# Mutating a nanobody against a Streptomycetaceae ribosomal protein L7/L12 C-terminal domain-containing protein

Target sequence: MEELVVESVRYSAPCVDCGAQLECWGVHGLIGGSLRWDVESVCSACGQATADCGQDLPARLRDRLLADHGPATLRLPNPPVERVTVMRVLRAELSLGLTEAKAVAGQVLAGAYSGTLPEVEALARKLREAGVEAVAARP

Starting nanobody (VHH): QLQLVESGGGLVQAGGSLRLSCTASGSAVAWGWFRQGPGKEREFVAYIFGRSGGAYYADSVKGRFTISRDNAKNTLYLQMNSLKSEDTAVYYCAATSERGGKNYVVWGKGTRVTVSS

The predicted pose of the binder on its target:
Amino acid sequence: MEELVVESVRYSAPCVDCGAQLECWGVHGLIGGSLRWDVESVCSACGQATADCGQDLPARLRDRLLADHGPATLRLPNPPVERVTVMRVLRAELSLGLTEAKAVAGQVLAGAYSGTLPEVEALARKLREAGVEAVAARP
Amino acid sequence: QLQLVESGGGLVQAGGSLRLSCTASGSAVAWGWFRQGPGKEREFVAYIFGRSGGAYYADSVKGRFTISRDNAKNTLYLQMNSLKSEDTAVYYCAATSERGGKNYVVWGKGTRVTVSS
């Protein structure tokens, strides 16, 4: 079942054009099976409203979301005896080499893998599709 | 607490059109449409972010459905053209809201669309 999973953050940033404060509203979401982000900004002095969006979450927006909401954690209630399925999913979804996938799989199995709620839910869904019970736990 | 009320569902012949509406009782960060057909899981249809964000569509509805909003009325629309029998479903409005610094998803009760051949 596809559910809407979103985290948002409001922040201010200096306007490079006029020096006033931009009011920004950033969102990271899992929508239609795809991770997406969007930022809307309004300059109080210029009155201009801008928007930017994409799929790969910008590091600054990611940091703001994690600071505001805390990281979500990936939990496996019934961890598989074999790690190979988890590693296969991680390699595909995170574009990892074998050594990296082994390390990240260890974090996942230890309950230490974290990220934004949409990121963790996206991975949890891919694990479930592969037959591994997985849950995105909120902070 | 945010409330969502859908309307505009009904019976329509294949090839026809309907326009769904979803009125929100307050501001939403982002909102969109999902649907659940008979014996199927709920699936994504269309989504729009913010005041000026882009629209996103499921592949099955691209080119036939258009999502839009009227910010003055706190209303989201789904224009459905070239309807097919597989579009038969209960259509749900869903929105991301904020309360106490946390995001949560609110769902409407749904509006039924039946496409007859």
């Amino acid at each position: 079942m596809e559910e809407l999973v979103v985290e948002s953050v409001r922040y201010s940033a200096p306007c490079v054009d006029c020096g006033a404060q931009l009011e920004c509203w950033g969102v990271h979401g899992l929508i239609g099976g795809s991770l997406r982000w969007d930022v809307e900004s309004v300059c109080s002095a210029c009155g201009q409203a801008t928007a930017d969006c994409g799929q790969d979450l910008p590091a600054r927006l990611r940091d703001r979301l994690l600071a505001d909401h805390g990281p979500a954690t990936l939990r496996l209630p019934n961890p598989p005896v074999e790690r190979v399925t988890v590693m296969r999913v991680l390699r595909a979804e995170l574009s990892l080499g074998l050594t990296e996938a082994k390390a990240v799989a260890g974090q996942v199995l230890a309950g230490a893998y974290s990220g934004t709620l949409p990121e963790v839910e996206a991975l949890a869904r891919k694990l479930r599709e592969a037959g591994v019970e997985a849950v995105a736990a909120r902070p | 607490q945010l409330q969502l009320v859908e309307s505009g569902g009904g019976l329509v012949q294949a090839g026809g059109s309907l326009r769904l509406s979803c009125t929100a009782s307050g501001s939403a960060v982002a909102w969109g449409w999902f649907r659940q057909g008979p014996g199927k899981e709920r699936e994504f249809v269309a989504y729009i972010f913010g005041r000026s964000g882009g629209a996103y569509y499921a592949d099955s509805v691209k080119g036939r459905f258009t999502i839009s909003r009227d910010n003055a009325k706190n209303t989201l629309y789904l224009q459905m053209n070239s309807l097919k029998s597989e579009d038969t479903a209960v259509y749900y409005c869903a929105a991301t809201s904020e309360r106490g610094g946390k995001n949560y998803v609110v769902w409407g009760k749904g509006t039924r669309v039946t496409v007859s051949s």

The site on this L7/L12 domain-containing protein consisted mostly of strands and loops. It included the target's N-terminal stretch (M1 to S8), a hydrophobic patch (W25, V27, I31), charged strand residues (R36, D38, E40) and a helix bearing D68 and H69.

All structures and binding effects here were computed, and none was measured. Numbering runs sequentially along each chain, without an antibody scheme. Each variant was built on the best design so far, called the reference.

## Variant 1: F49W, R51V, T96L

In the starting nanobody, F49 lay against target V27 and D38, R51's backbone hydrogen-bonded to target E40, and T96 touched target V6. The variant came out behind in the prediction and was dropped.

W49 reached further across the hydrophobic patch, while V51 and L96 preserved the old contacts. Nothing in these contacts explained the setback.

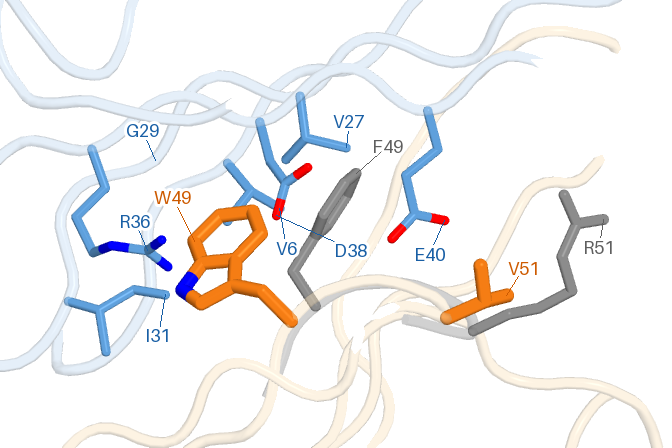
F49W and R51V near target V27, I31, D38 and E40, with old side chains gray, new ones orange and target residues blue. Dashes in these pictures mark polar contacts in a single prediction; a bond that most other predictions lack is treated as absent in the text.

## Variant 2: E98R, N103D

Binder E98 only grazed target R10, while N103 touched target E7 and hydrogen-bonded to S8 and H69. The calculation put this pair about level with the reference, which stayed.

R98 formed a salt bridge with target D68, and both new residues bonded to target S8, but the bond to H69 disappeared. Gains and losses may have cancelled.

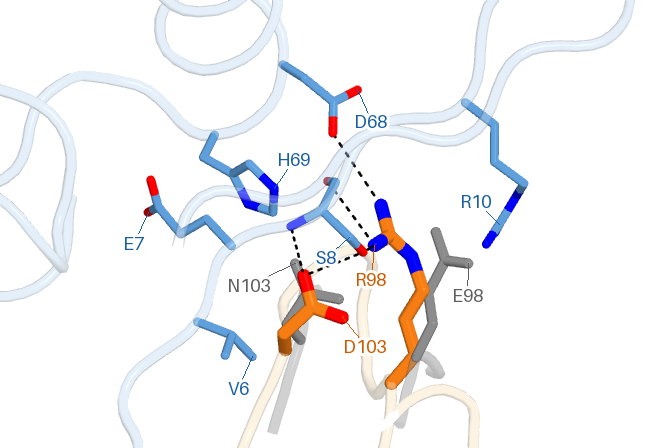
N103D and E98R beside target E7, S8, R10, D68 and H69.

## Variant 3: T96V, N103G, V105P

Binder T96 rested on target V6, N103 bonded to target S8 and H69, and V105 touched target L4. Predicted binding was essentially unchanged, and the mutations were not kept.

V96 and P105 both met target L4. G103 traded the asparagine's bonds for a backbone bond to target V6, perhaps an even exchange.

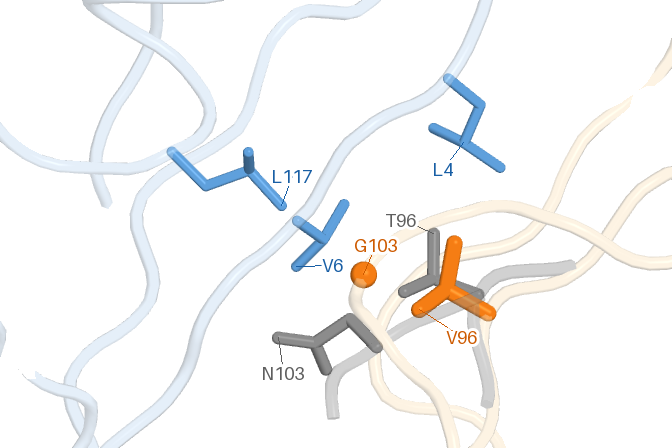
N103G and T96V near target L4, V6 and L117, with the old binder overlaid on the new pose.

## Variant 4: S52L, T96Y, E98R

Binder S52 held target E40 through its backbone alone, T96 touched target V6, and E98 hardly reached target R10. This combination was favored by the calculation and became the reference.

L52 kept the backbone bond and settled against target E40, T50 and A51. Y96 lay along target V6 to S8, where binder N103 lost contacts, and R98 paired with target D68. Added packing and charge pairing probably contributed, though no mutation could be credited alone.

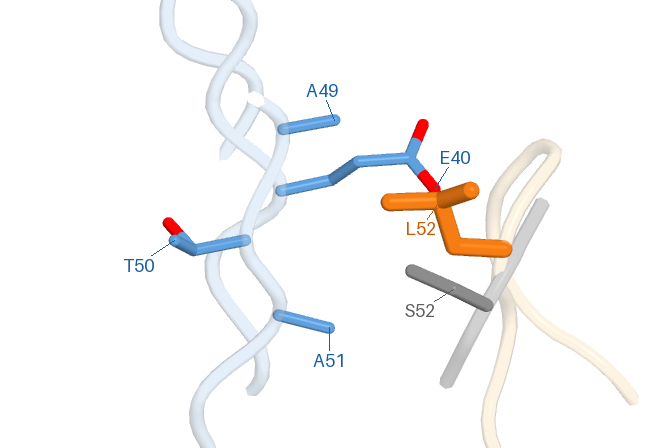
S52L with target E40, A49, T50 and A51.

## Variant 5: L52K, A95T, Y96N

Binder L52 sat against target E40, T50 and A51, A95 brushed target L4, and Y96 covered target V6 to S8. By the model, the variant was far less likely to bind, and it was discarded.

No reliable pose emerged, so there were no contacts to interpret. Putting a charge on leucine's packing surface was one possible cause.

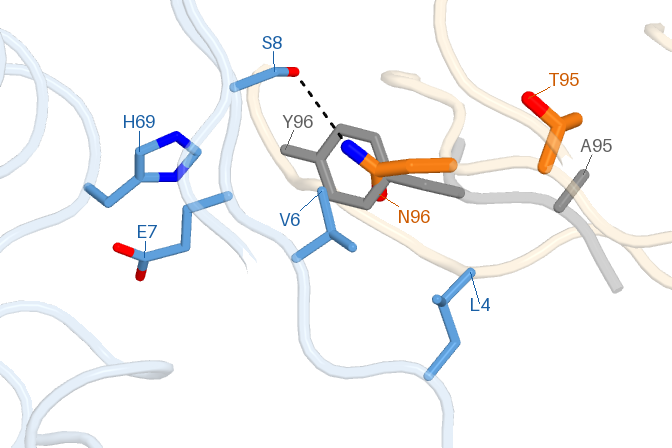
Y96N and A95T shown with target L4, V6, E7 and S8.

## Variant 6: R98Y, N103R

Binder R98 made the salt bridge to target D68, and N103 hydrogen-bonded to target H69. Replacing both was expected to hurt badly, so the reference stood.

Again the binder could not be placed with confidence. Tyrosine cannot form a salt bridge, which may have mattered, but the bulky arginine at 103 could also have been responsible.

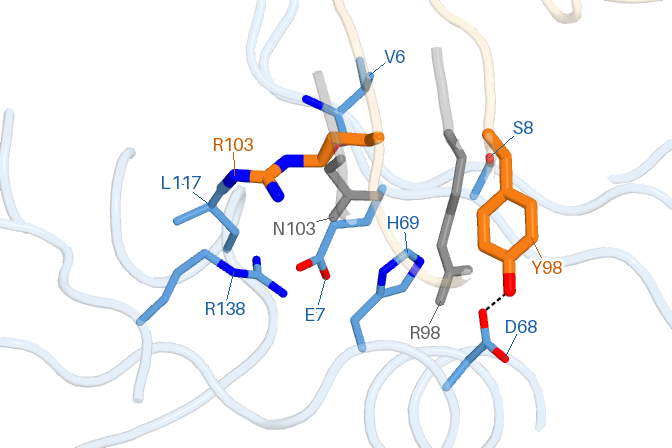
N103R and R98Y shown with target E7, S8, D68, H69 and R138.

## Variant 7: Y56R, A94L, N103D

Binder Y56 lay against target I31 and R36 and bonded to D38. A94 touched target L4, and N103 bonded to target H69. The prediction left this variant far behind, and it was set aside.

R56 placed a positive charge beside target R36, a plausible source of repulsion. L94 still touched target L4 and D103 bonded to target S8, but binder R42 lost its links to target E2 and E3.

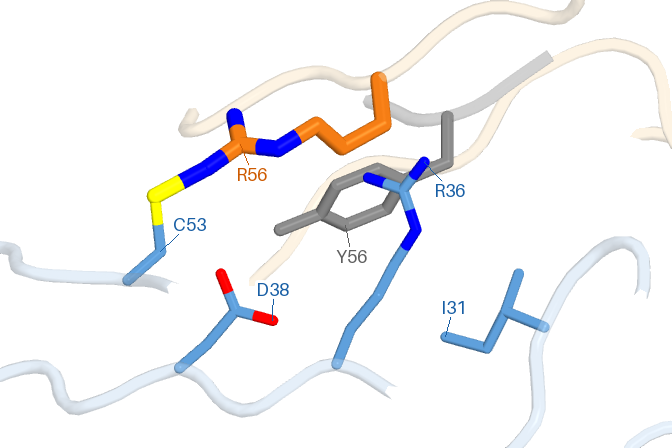
Y56R among target I31, R36, D38 and C53.

## Variant 8: R99V, N103D

Binder R99 had no lasting contact with the target, and N103 bonded to target H69. The pair came out ahead in the prediction, and both mutations were carried forward.

V99 also stayed clear of the target. D103 kept its bond despite sitting near the like charge of target E7, while binder Y96 and R98 gained hydrogen bonds to target S8. The benefit may have been indirect, through a better seated CDR3 loop.

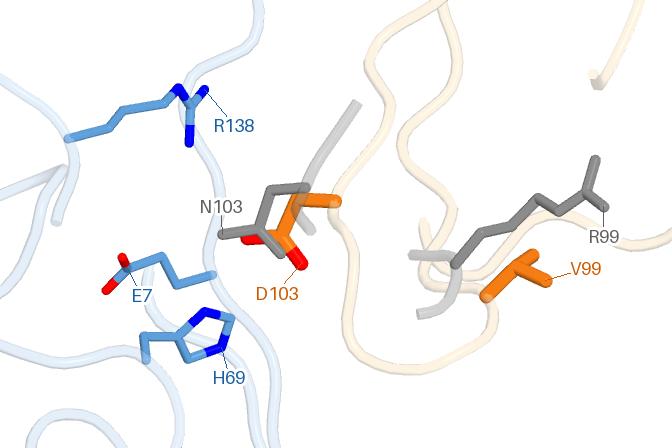
N103D and R99V with target E7, H69 and R138.

## Variant 9: G50T, L52A

Binder G50 skimmed target E40, and L52 leaned on target E40, A49 and A51. The calculation strongly disfavored the variant, leaving the reference in place.

T50 added little contact, and A52 no longer reached the target alanines. Binder Y56 lost its bond to target D38, although R51 gained a salt bridge with target E40. Lost packing, lost glycine flexibility or both could have been the cause.

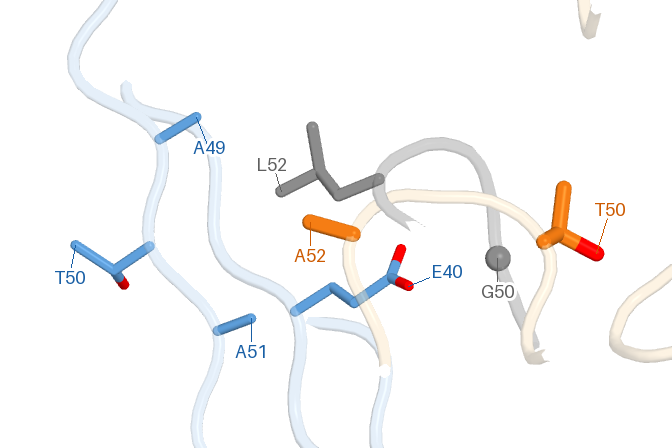
L52A and G50T beside target E40, A49, T50 and A51.

## Variant 10: G54S, Y56L, Y96S

Binder G54 made no consistent contact, Y56 touched target R36 and bonded to D38, and Y96 ran along target V6 to S8. Together the mutations were expected to help, and all three entered the reference.

S54 hydrogen-bonded to target R36 and D38, and L56 fitted against target I31 and R36, apparently dividing the polar and nonpolar work between them. S96 gave up nearly all the tyrosine's contacts, but binder D103 now touched target V6 and E7, possibly compensating.

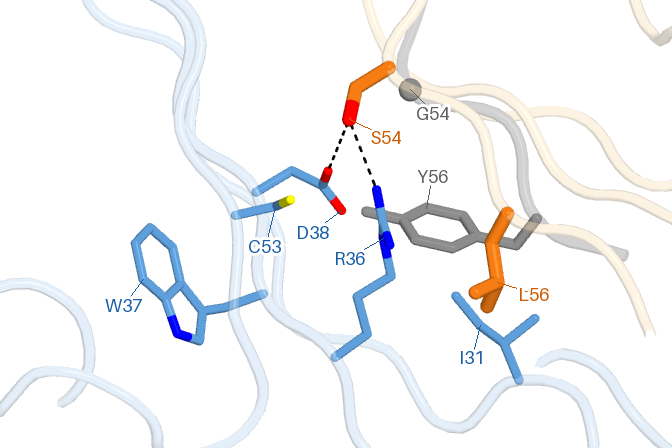
Y56L and G54S with target I31, R36 and D38.

## Variant 11: Y47D, G50A

Binder Y47 spanned target L4, I31 and R36, while G50 lightly touched target W25 and E40. This variant fell far behind in the prediction and was not kept.

D47 gained a salt bridge with target R36 but left L4, and A50 made no stable contact. Binder E41, R42 and F44 lost their hydrogen bonds to target M1 and E2, suggesting that the aromatic ring had helped seat the target's N-terminus.

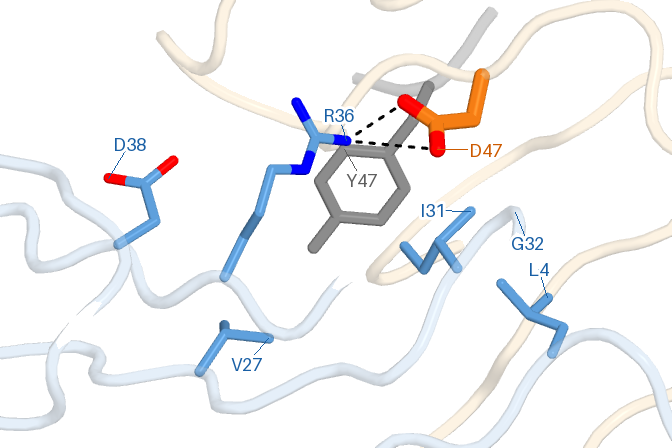
Y47D near target L4, I31 and R36.

## Variant 12: A28K, F49P, L56P

Binder A28 grazed target W25, F49 covered target W25 to V27 and D38, and L56 met target I31 and R36. The model made binding much less likely, so the reference held.

K28 found no steady partner. P49 retained only target D38 and P56 only target R36, while binder S54 lost its side-chain bonds. The prolines probably cost hydrophobic coverage and may have distorted the backbone around CDR2.

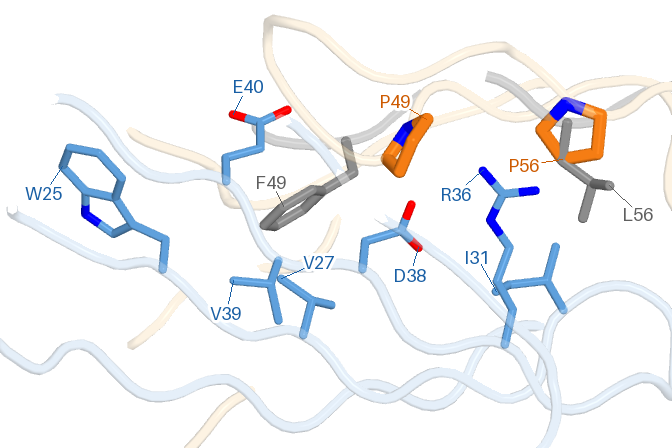
F49P and L56P with target W25, V27, I31, R36 and D38.

## Variant 13: R51H, L56Q, R98N

Binder R51 and R98 formed salt bridges with target E40 and D68, respectively, and L56 touched target I31 and R36. The variant was disfavored by the calculation and dropped.

H51 kept the backbone bond to target E40, Q56 bonded to target R36 but left I31, and N98 bonded to target S8. Neutral hydrogen bonds seemingly did not repay the lost salt bridges and packing.

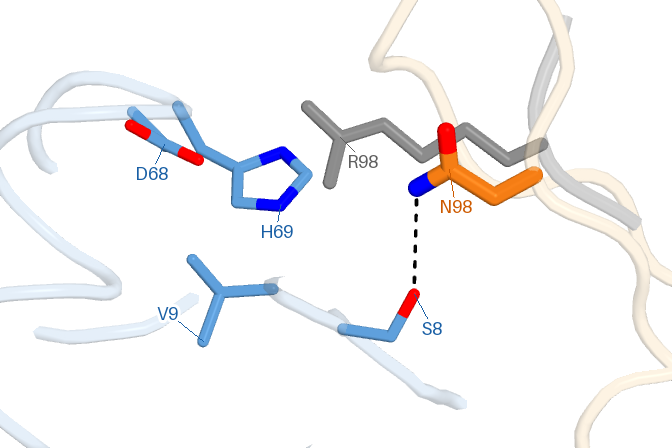
R98N beside target S8, V9, D68 and H69.

## Variant 14: L52K, S54Y, L56E

Binder L52 lay on target E40 and A49 to A51, S54 bonded to target R36 and D38, and L56 contacted target I31 and R36. These mutations were expected to hurt severely, and none was retained.

K52 kept only target A51, Y54 lost the serine's bonds, and E56 exchanged target I31 for a salt bridge with R36. Bonds to the target's N-terminus also vanished. Close fit likely mattered more here than complementary charge.

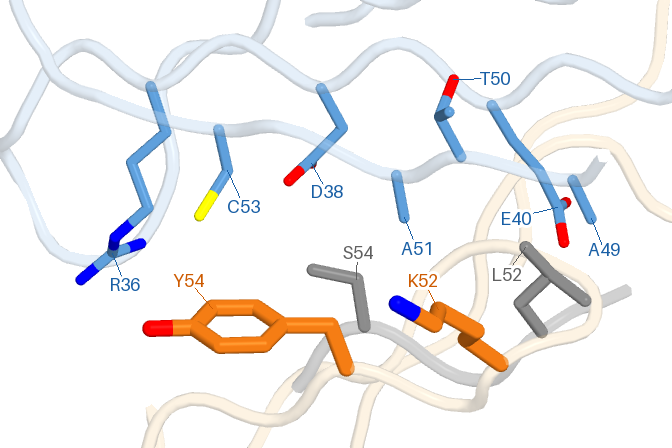
L52K and S54Y near target R36, D38, E40, A51 and C53.

## Variant 15: Y47N, L56M

Binder Y47 and L56 both touched target I31 and R36, with Y47 also reaching target L4. The pair came out far behind in the prediction and was rejected.

N47 held only target I31, and M56 only target R36. As with Y47D, bonds to target M1 and E2 were lost, again pointing to the missing ring, although neither variant changed position 47 alone.

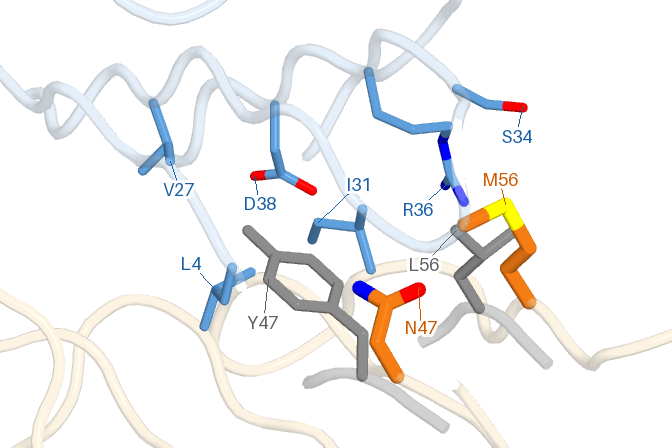
Y47N and L56M with target L4, I31 and R36.

## The best design and what the predictions favor

Variant 10 was the best design and finished far ahead of the start in the prediction, with a confidently modelled interface. It carried S52L, G54S, Y56L, T96S, E98R, R99V and N103D.

Final sequence: QLQLVESGGGLVQAGGSLRLSCTASGSAVAWGWFRQGPGKEREFVAYIFGRLGSALYADSVKGRFTISRDNAKNTLYLQMNSLKSEDTAVYYCAASSRVGGKDYVVWGKGTRVTVSS

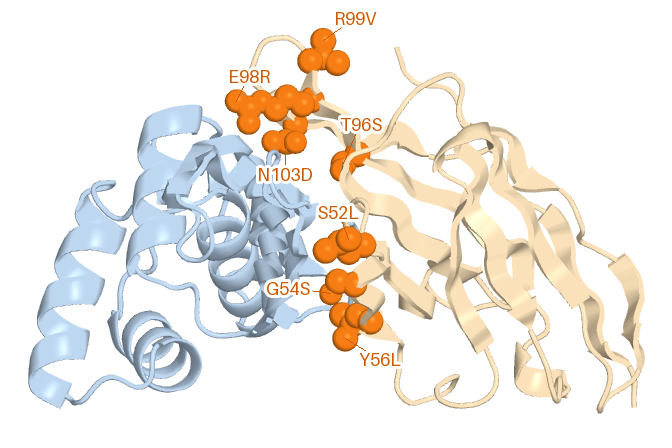
The final complex, with the target pale blue, the binder pale orange and side chains that differ from the start as orange spheres.

Because mutations always came in groups, the preferences at single positions are inferences. The predictions favored an aromatic center, with binder Y47 on target L4 and I31 and binder F49 on target W25 to V27. Beside it, binder E41, R42 and F44 hydrogen-bonded to the target's N-terminus. Leucine suited binder position 52, against target A49 to A51, and position 56, against target I31 and R36.

Among polar contacts, the calculation favored a small hydrogen-bonding residue at binder 54 for target R36 and D38, and arginines at 51 and 98 for target E40 and D68. Binder D103, introduced together with V99, bonded to target S8 and H69, while position 96 tolerated both large and small residues.

The predictions argued against small polar residues at binder 47, lysine or alanine at 52, prolines at 49 and 56, a bulky ring at 54, and either charge at 56. A new salt bridge did not rescue variants that gave up hydrophobic packing at 47, 52 or 56.